Side-chain swaps in a minibinder for integration host factor subunit beta

The starting design is an 86-residue helical minibinder, modelled with its first two helices against a helix of integration host factor subunit beta, part of a bacterial DNA-bending protein. All structures and binding outcomes here are computed, not measured.

Target: MTKSELIERIAERQDQLSAKDIELAVKLVLEYMSQALSTGERIEIRGFGSFSLHFRAPRTGRNPKTGESVTLPGKYVPHFKPGKEMRDRVNESIQSEG

Starting design: MTLEEVLKRLLKEAKSPAEAVLLAFVVAPIIFDASGVSEKQMEEFREELKKLQEKFGKYDQDKMTEEEAEELIKELLKIAENIKNQ

Folding the sequences together gives this model.
Amino acid sequence: MTKSELIERIAERQDQLSAKDIELAVKLVLEYMSQALSTGERIEIRGFGSFSLHFRAPRTGRNPKTGESVTLPGKYVPHFKPGKEMRDRVNESIQSEG
Amino acid sequence: MTLEEVLKRLLKEAKSPAEAVLLAFVVAPIIFDASGVSEKQMEEFREELKKLQEKFGKYDQDKMTEEEAEELIKELLKIAENIKNQ
Repeated sequence: MTKSELIERIAERQDQLSAKDIELAVKLVLEYMSQALSTGERIEIRGFGSFSLHFRAPRTGRNPKTGESVTLPGKYVPHFKPGKEMRDRVNESIQSEG
Repeated sequence: MTLEEVLKRLLKEAKSPAEAVLLAFVVAPIIFDASGVSEKQMEEFREELKKLQEKFGKYDQDKMTEEEAEELIKELLKIAENIKNQ
């Protein structure tokens, strides 16, 4: 499911807000989260999960053309951890008879 | 980016003043929760937000002015600030 498909599904479930307004809300929430993570902040959303940065250590590789050692620099990567309520909801739904 | 900056963009970019307020009621709880408040603070925010939503419901949304929408959003920001700073 793409962002555009998500916006359309939300718009179909109500008639007070246009698809354009829903897109604005989705855009602003995602921008807020991206900016928070880019400054090293942690995000917790109750009933959903948390987002944080994880550090990946530097490592050494080889240039396949020359055989020379190459250092791959360390970097931070965003990480999502689902909350207990979400994990339980997913497993109840998928594991239920169907 | 702060809750105030997000809500100001809603006022500027939403299709109408009433829709800016409706969007604020959806977006503000998400951002307030994400800012690291306690469960008690979140509960208080939801209670105050409900009162503000009832106030909004008394407006004729088709005729809501930009000034009225801005005032409601300022009330929302004041609620968030008061709860977070206590």

On the binder's first helix, V6, R9, L10 and E13 cover the target's L24 and L28. On its second, L22, L23, V27, I30 and I31 follow a greasy strip formed by target L17, A25, V29 and Y32. Charges sit at either end: binder E19 lies near target D21, and binder D33 pairs with target R46. Each step alters the current lead, initially this design, and swaps carry forward only when predicted binding improves.

The first step is R9V, in the first helix. One would expect this variant to bind about as tightly as the start. Arginine forms a salt bridge with target E31 but also sits near the positive target K27. Valine gives up both while still touching target L28, so the lost attraction and lost repulsion may cancel.

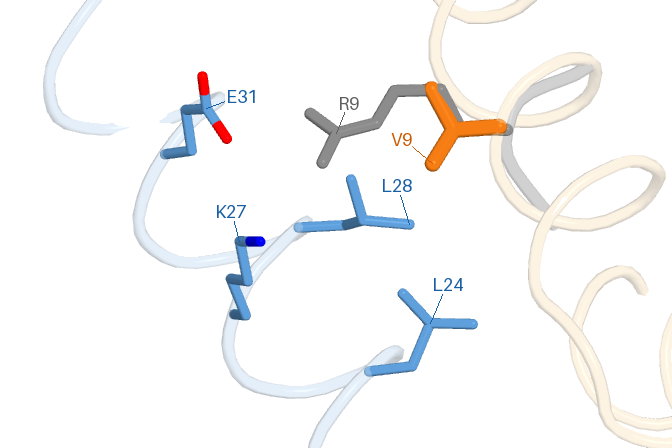
R9V beside target K27, L28 and E31, with the old side chain gray, the new one orange and target residues blue. These views use one predicted model apiece and draw its polar contacts as dashes; only those that persist from model to model count as bonds in the text.

Together, K15L and L23Y are expected to weaken binding greatly. In the lead, the loop residue K15 makes a backbone hydrogen bond to target D21, and L23 rests on target L17 and D21. The variant cannot be placed reliably, so its contacts are unknown. Tyrosine may be too bulky here, but either swap could be responsible.

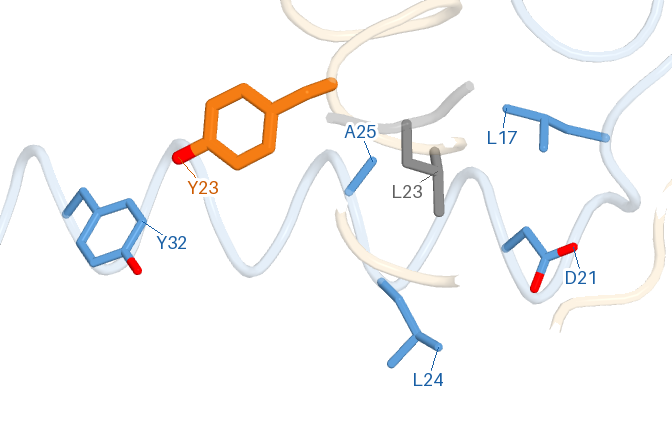
L23Y with target L17, D21, L24 and A25.

M1Q, at the binder's N-terminus, leaves it a weaker binder in the prediction. Methionine lies against target E31 and Y32, with a backbone hydrogen bond to target Q35. No dependable pose emerges for the variant, though a polar amide plausibly suits the tyrosine ring less than methionine does.

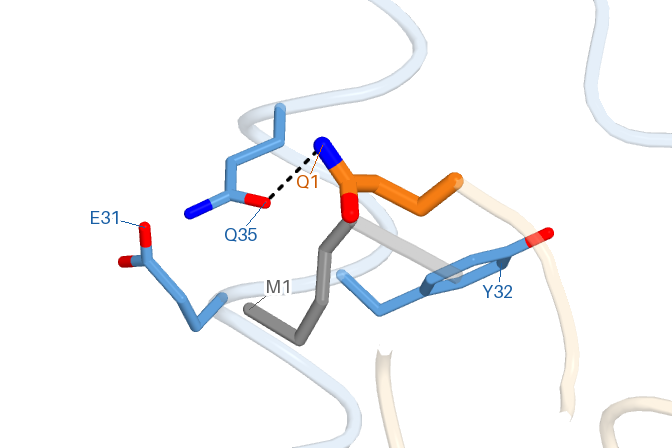
M1Q with target E31, Y32 and Q35.

With D33T and V37A, the modelled complex holds together less tightly than the lead's. Both original residues engage target R46, D33 by a salt bridge and a hydrogen bond to its backbone, and the loop residue V37 by a backbone hydrogen bond. The new arrangement is uncertain. Threonine cannot supply the charge, but its effect is not separated from alanine's.

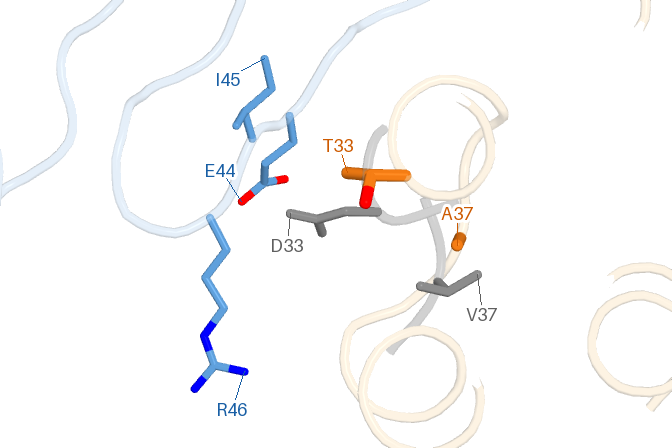
D33T and V37A with target E44, I45 and R46.

By the model's reckoning, the variant with L23H and D33E is a far weaker binder than the lead. It has no trustworthy pose. Histidine brings polarity where leucine meets target L17, and glutamate lengthens the side chain paired with target R46, so either could disturb the fit.

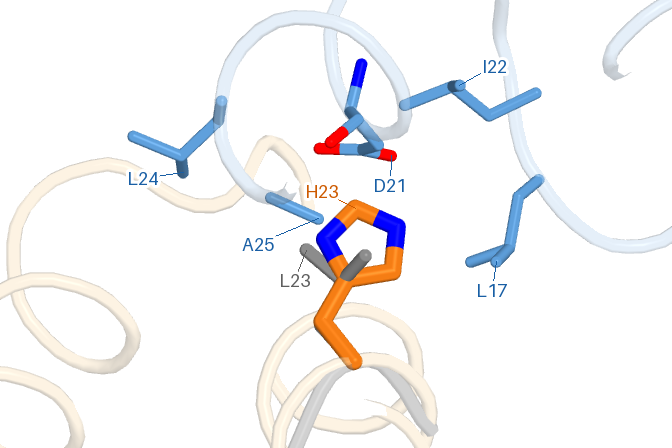
L23H laid onto the earlier design's pose, with target L17, D21, L24 and A25.

The swap A34M alters the second helix, and the binder's predicted grip tightens. Alanine only grazes the target, whereas methionine reaches Y32 and M33 on the target's helix and I43 and I45 on its strand. Filling this hydrophobic pocket probably outweighs the loss of binder E19's contact with target L17 and binder D33's hydrogen bond to target R46. This variant becomes the current lead.

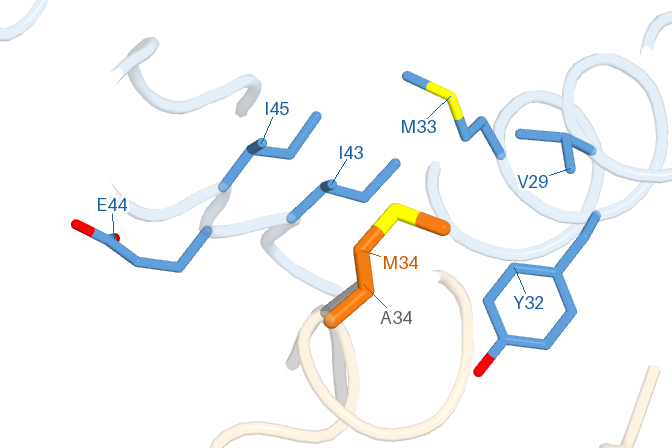
A34M with target Y32, M33, I43 and I45.

One would expect the variant with L22S and L23K to bind far more weakly than this new lead. Between them, the two leucines cover target Q16, L17 and D21. Where the variant sits is unclear, but making both polar likely strips target L17 of its hydrophobic partners.

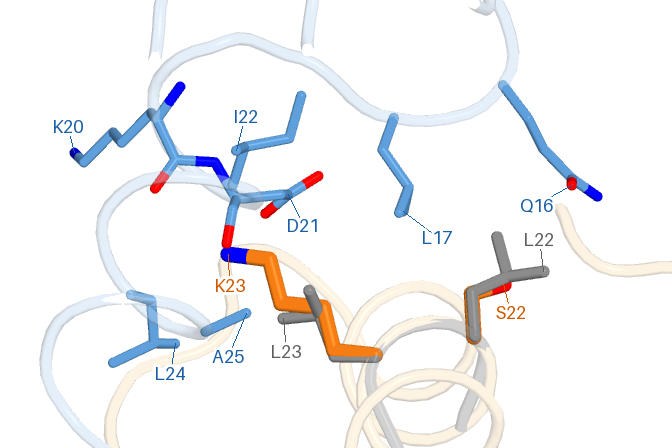
L22S and L23K laid onto the earlier design's pose, with target Q16, L17 and D21.

The pairing of L23V and D33H is expected to leave binding about as is. Valine stays on target D21 and trades target L17 for A25, while binder L22 also loses touch with L17. Histidine gives up the salt bridge, but leans on target I45 and R46 and hydrogen-bonds to the latter's backbone. Gains and losses may balance, and the lead stands.

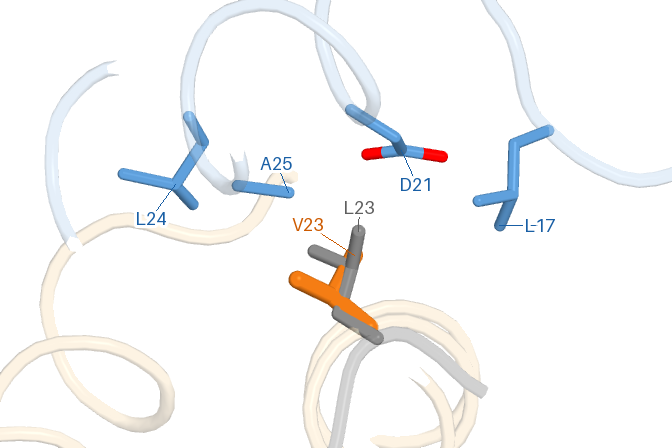
L23V with target L17, D21, L24 and A25.

A14L with M34L makes for a weaker predicted binder. Leucine at loop position 14 builds a marginal contact with target L24 into a full one. Leucine at 34 keeps target Y32, M33 and I45 but misses I43. Methionine's longer reach may matter, although the two swaps are not tested apart.

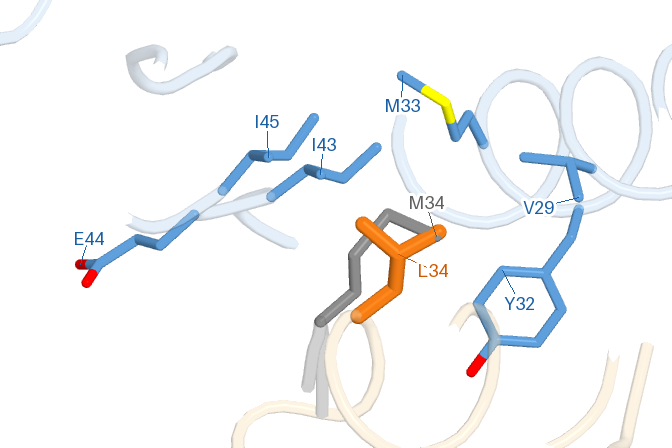
M34L with target Y32, M33, I43 and I45.

The D33Y complex is computed to be less tight than the lead's. Tyrosine lies against target I45 and R46 and hydrogen-bonds to the R46 backbone, but the salt bridge goes. Binder M34 also loses target I45, and binder V37 its bond to R46. Since histidine was tolerated here alongside L23V, the larger ring's disturbance of its neighbours may matter more than charge.

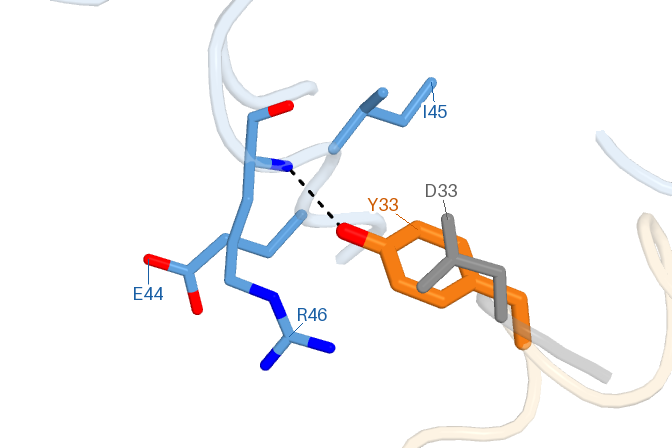
D33Y with target E44, I45 and R46.

By the model's reckoning, E19T with V37P gives a stronger binder than the lead. Threonine, on the second helix, keeps the contact with target D21 without setting one negative charge against another. Proline retains the backbone hydrogen bond to target R46 and may stiffen its loop. Either could supply the gain, and both join the current lead.

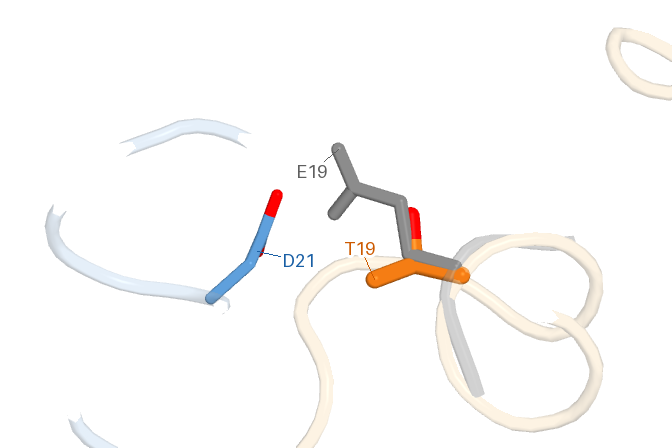
E19T with target D21.

The binder next takes T19I and L22K, and its modelled hold tightens. Isoleucine touches target D21 as threonine did. Lysine still lies along target L17 and now hydrogen-bonds to target Q16, which suggests that a carbon chain with a polar tip suits this edge. Binder D33 packs less against target R46 but keeps its salt bridge. The credit belongs to the pair, and both carry forward.

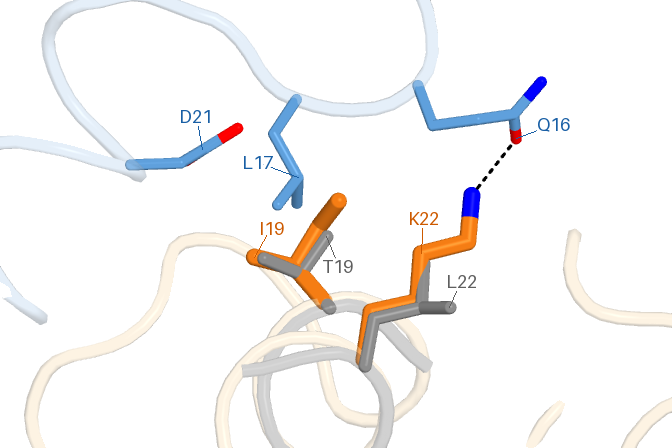
T19I and L22K with target Q16, L17 and D21.

One would expect L23K alone to bind far more weakly than the current lead. Leucine here now nestles among target L17, D21 and L24, and the lysine variant finds no convincing placement. This time position 23 is isolated, and the likely cost is burying a charge in a largely hydrophobic site, even with an aspartate nearby.

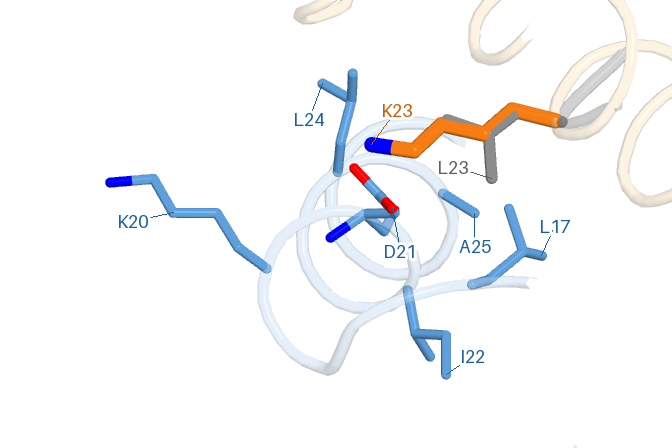
L23K laid onto the earlier design's pose, with target L17, D21, L24 and A25.

The loop swaps A14I and P37E are expected to weaken binding sharply. Isoleucine gains contact with target L24, and glutamate keeps the backbone hydrogen bond to target R46. Target K27 loses both its salt bridge with binder E13 and its unfavorable closeness to binder R9. These changes do not readily explain so large a drop.

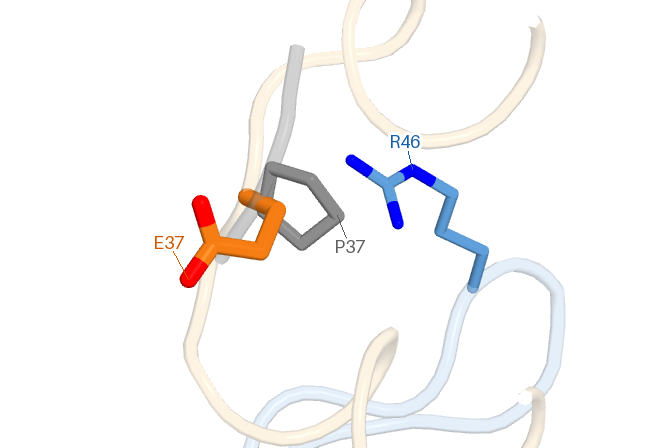
P37E with target R46.

M1Y and K15E leave the design a weaker binder, as computed. Tyrosine keeps methionine's packing on target E31, Y32 and Q35 but loses the backbone hydrogen bond to Q35. Binder K15 hardly reaches the target in this lead, while glutamate pairs with target K20 and approaches the negative target D21. The lost bond or the new repulsion could be responsible.

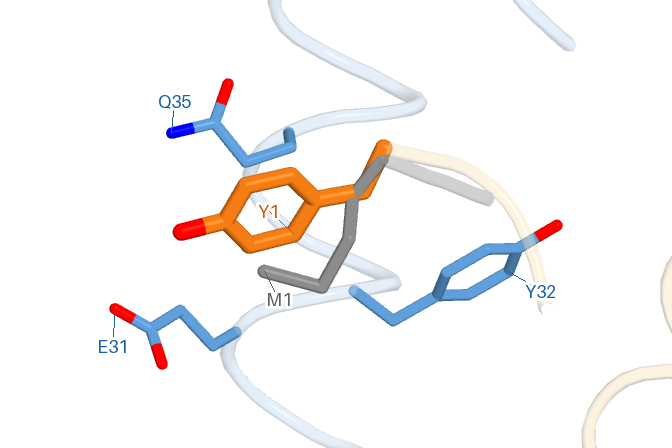
M1Y with target E31, Y32 and Q35.

With V26L and Q53E, the predicted complex is about as tight as the lead's. Valine at 26 only brushes target L17, and leucine does little more, skimming target L17 and A25. Position 53, on the third helix, makes no lasting contact either way. Both seem too peripheral to matter much, and neither swap is kept.

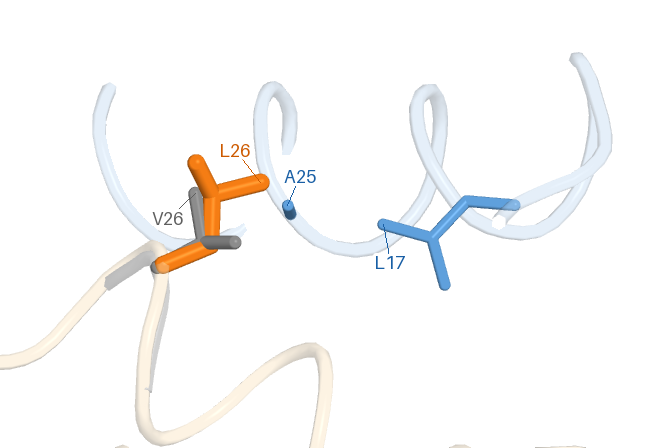
V26L with target L17 and A25.

The model reckons the variant with R9H and E13W a weaker binder than the lead. The new rings preserve packing on target L28 and L24, respectively, but the salt bridges to target E31 and K27 disappear. Because R9V cost little earlier, suspicion falls on losing E13's bridge or both together, though the rings may also fit poorly.

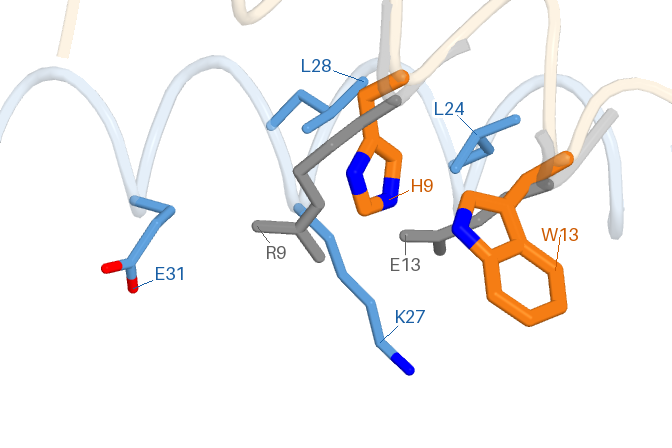
R9H and E13W with target L24, K27, L28 and E31.

R9G and L10F alter the first helix, and the predicted grip loosens greatly. Glycine loses the salt bridge to target E31 and nearly all contact with target L28. Phenylalanine keeps target L24 and L28 and adds A25. Glycine may destabilize the helix, or the ring may crowd the interface.

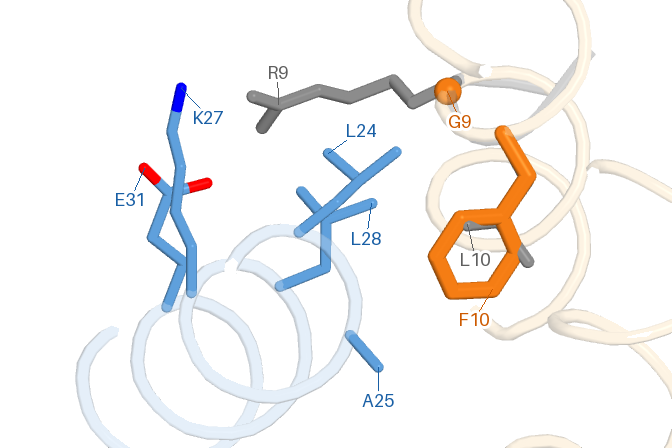
R9G and L10F with target L24, A25, L28 and E31.

One would expect the variant with K15S and V26I to bind about as tightly as the lead. Serine gains hydrogen bonds to target D21, while isoleucine, like valine, scarcely meets target L17. Binder K22 slips off target L17 and binder L23 off target L24, perhaps offsetting the gain. Neither swap is kept.

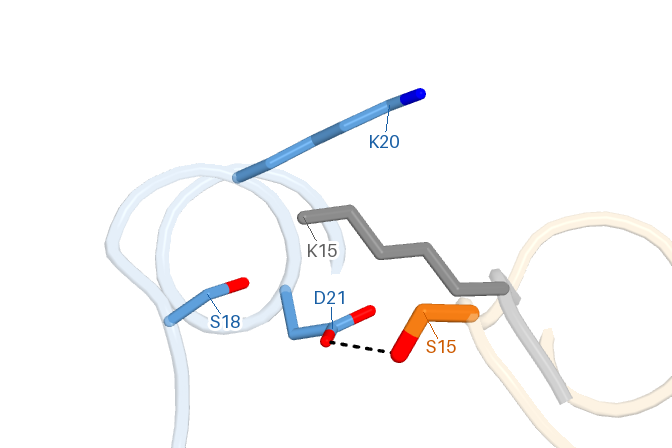
K15S with target S18, K20 and D21.

The best design of the series is the lead formed by T19I and L22K. It differs from the start by E19I, L22K, A34M and V37P, and is predicted to bind far better, with a confidently modelled interface.

Final design: MTLEEVLKRLLKEAKSPAIAVKLAFVVAPIIFDMSGPSEKQMEEFREELKKLQEKFGKYDQDKMTEEEAEELIKELLKIAENIKNQ

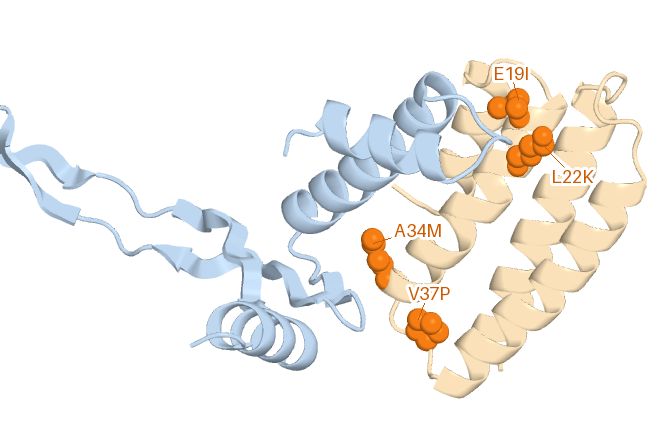
The final complex, with the target pale blue, the binder pale orange and side chains that differ from the start as orange spheres.

For this target, the predictions favor a hydrophobic face along its helix, carried by binder V6, L10, L23, V27 and I31, with methionine at 1 against target Y32. Position 34 does best with methionine reaching target Y32, M33, I43 and I45. Position 23 wants an aliphatic side chain such as leucine: every variant with lysine, histidine or tyrosine there fares far worse, although only lysine is tested alone.

Around that core, the predictions favor an uncharged residue at 19 beside target D21, lysine at 22 toward target Q16, and proline at 37 by target R46, all on evidence from paired swaps. Binder R9, E13 and D33 supply salt bridges to target E31, K27 and R46, though R9's appears dispensable on its own. The predictions argue against glutamine at 1 and tyrosine at 33 and, less certainly, against acidic side chains near target D21, glycine at 9 and glutamate at 37.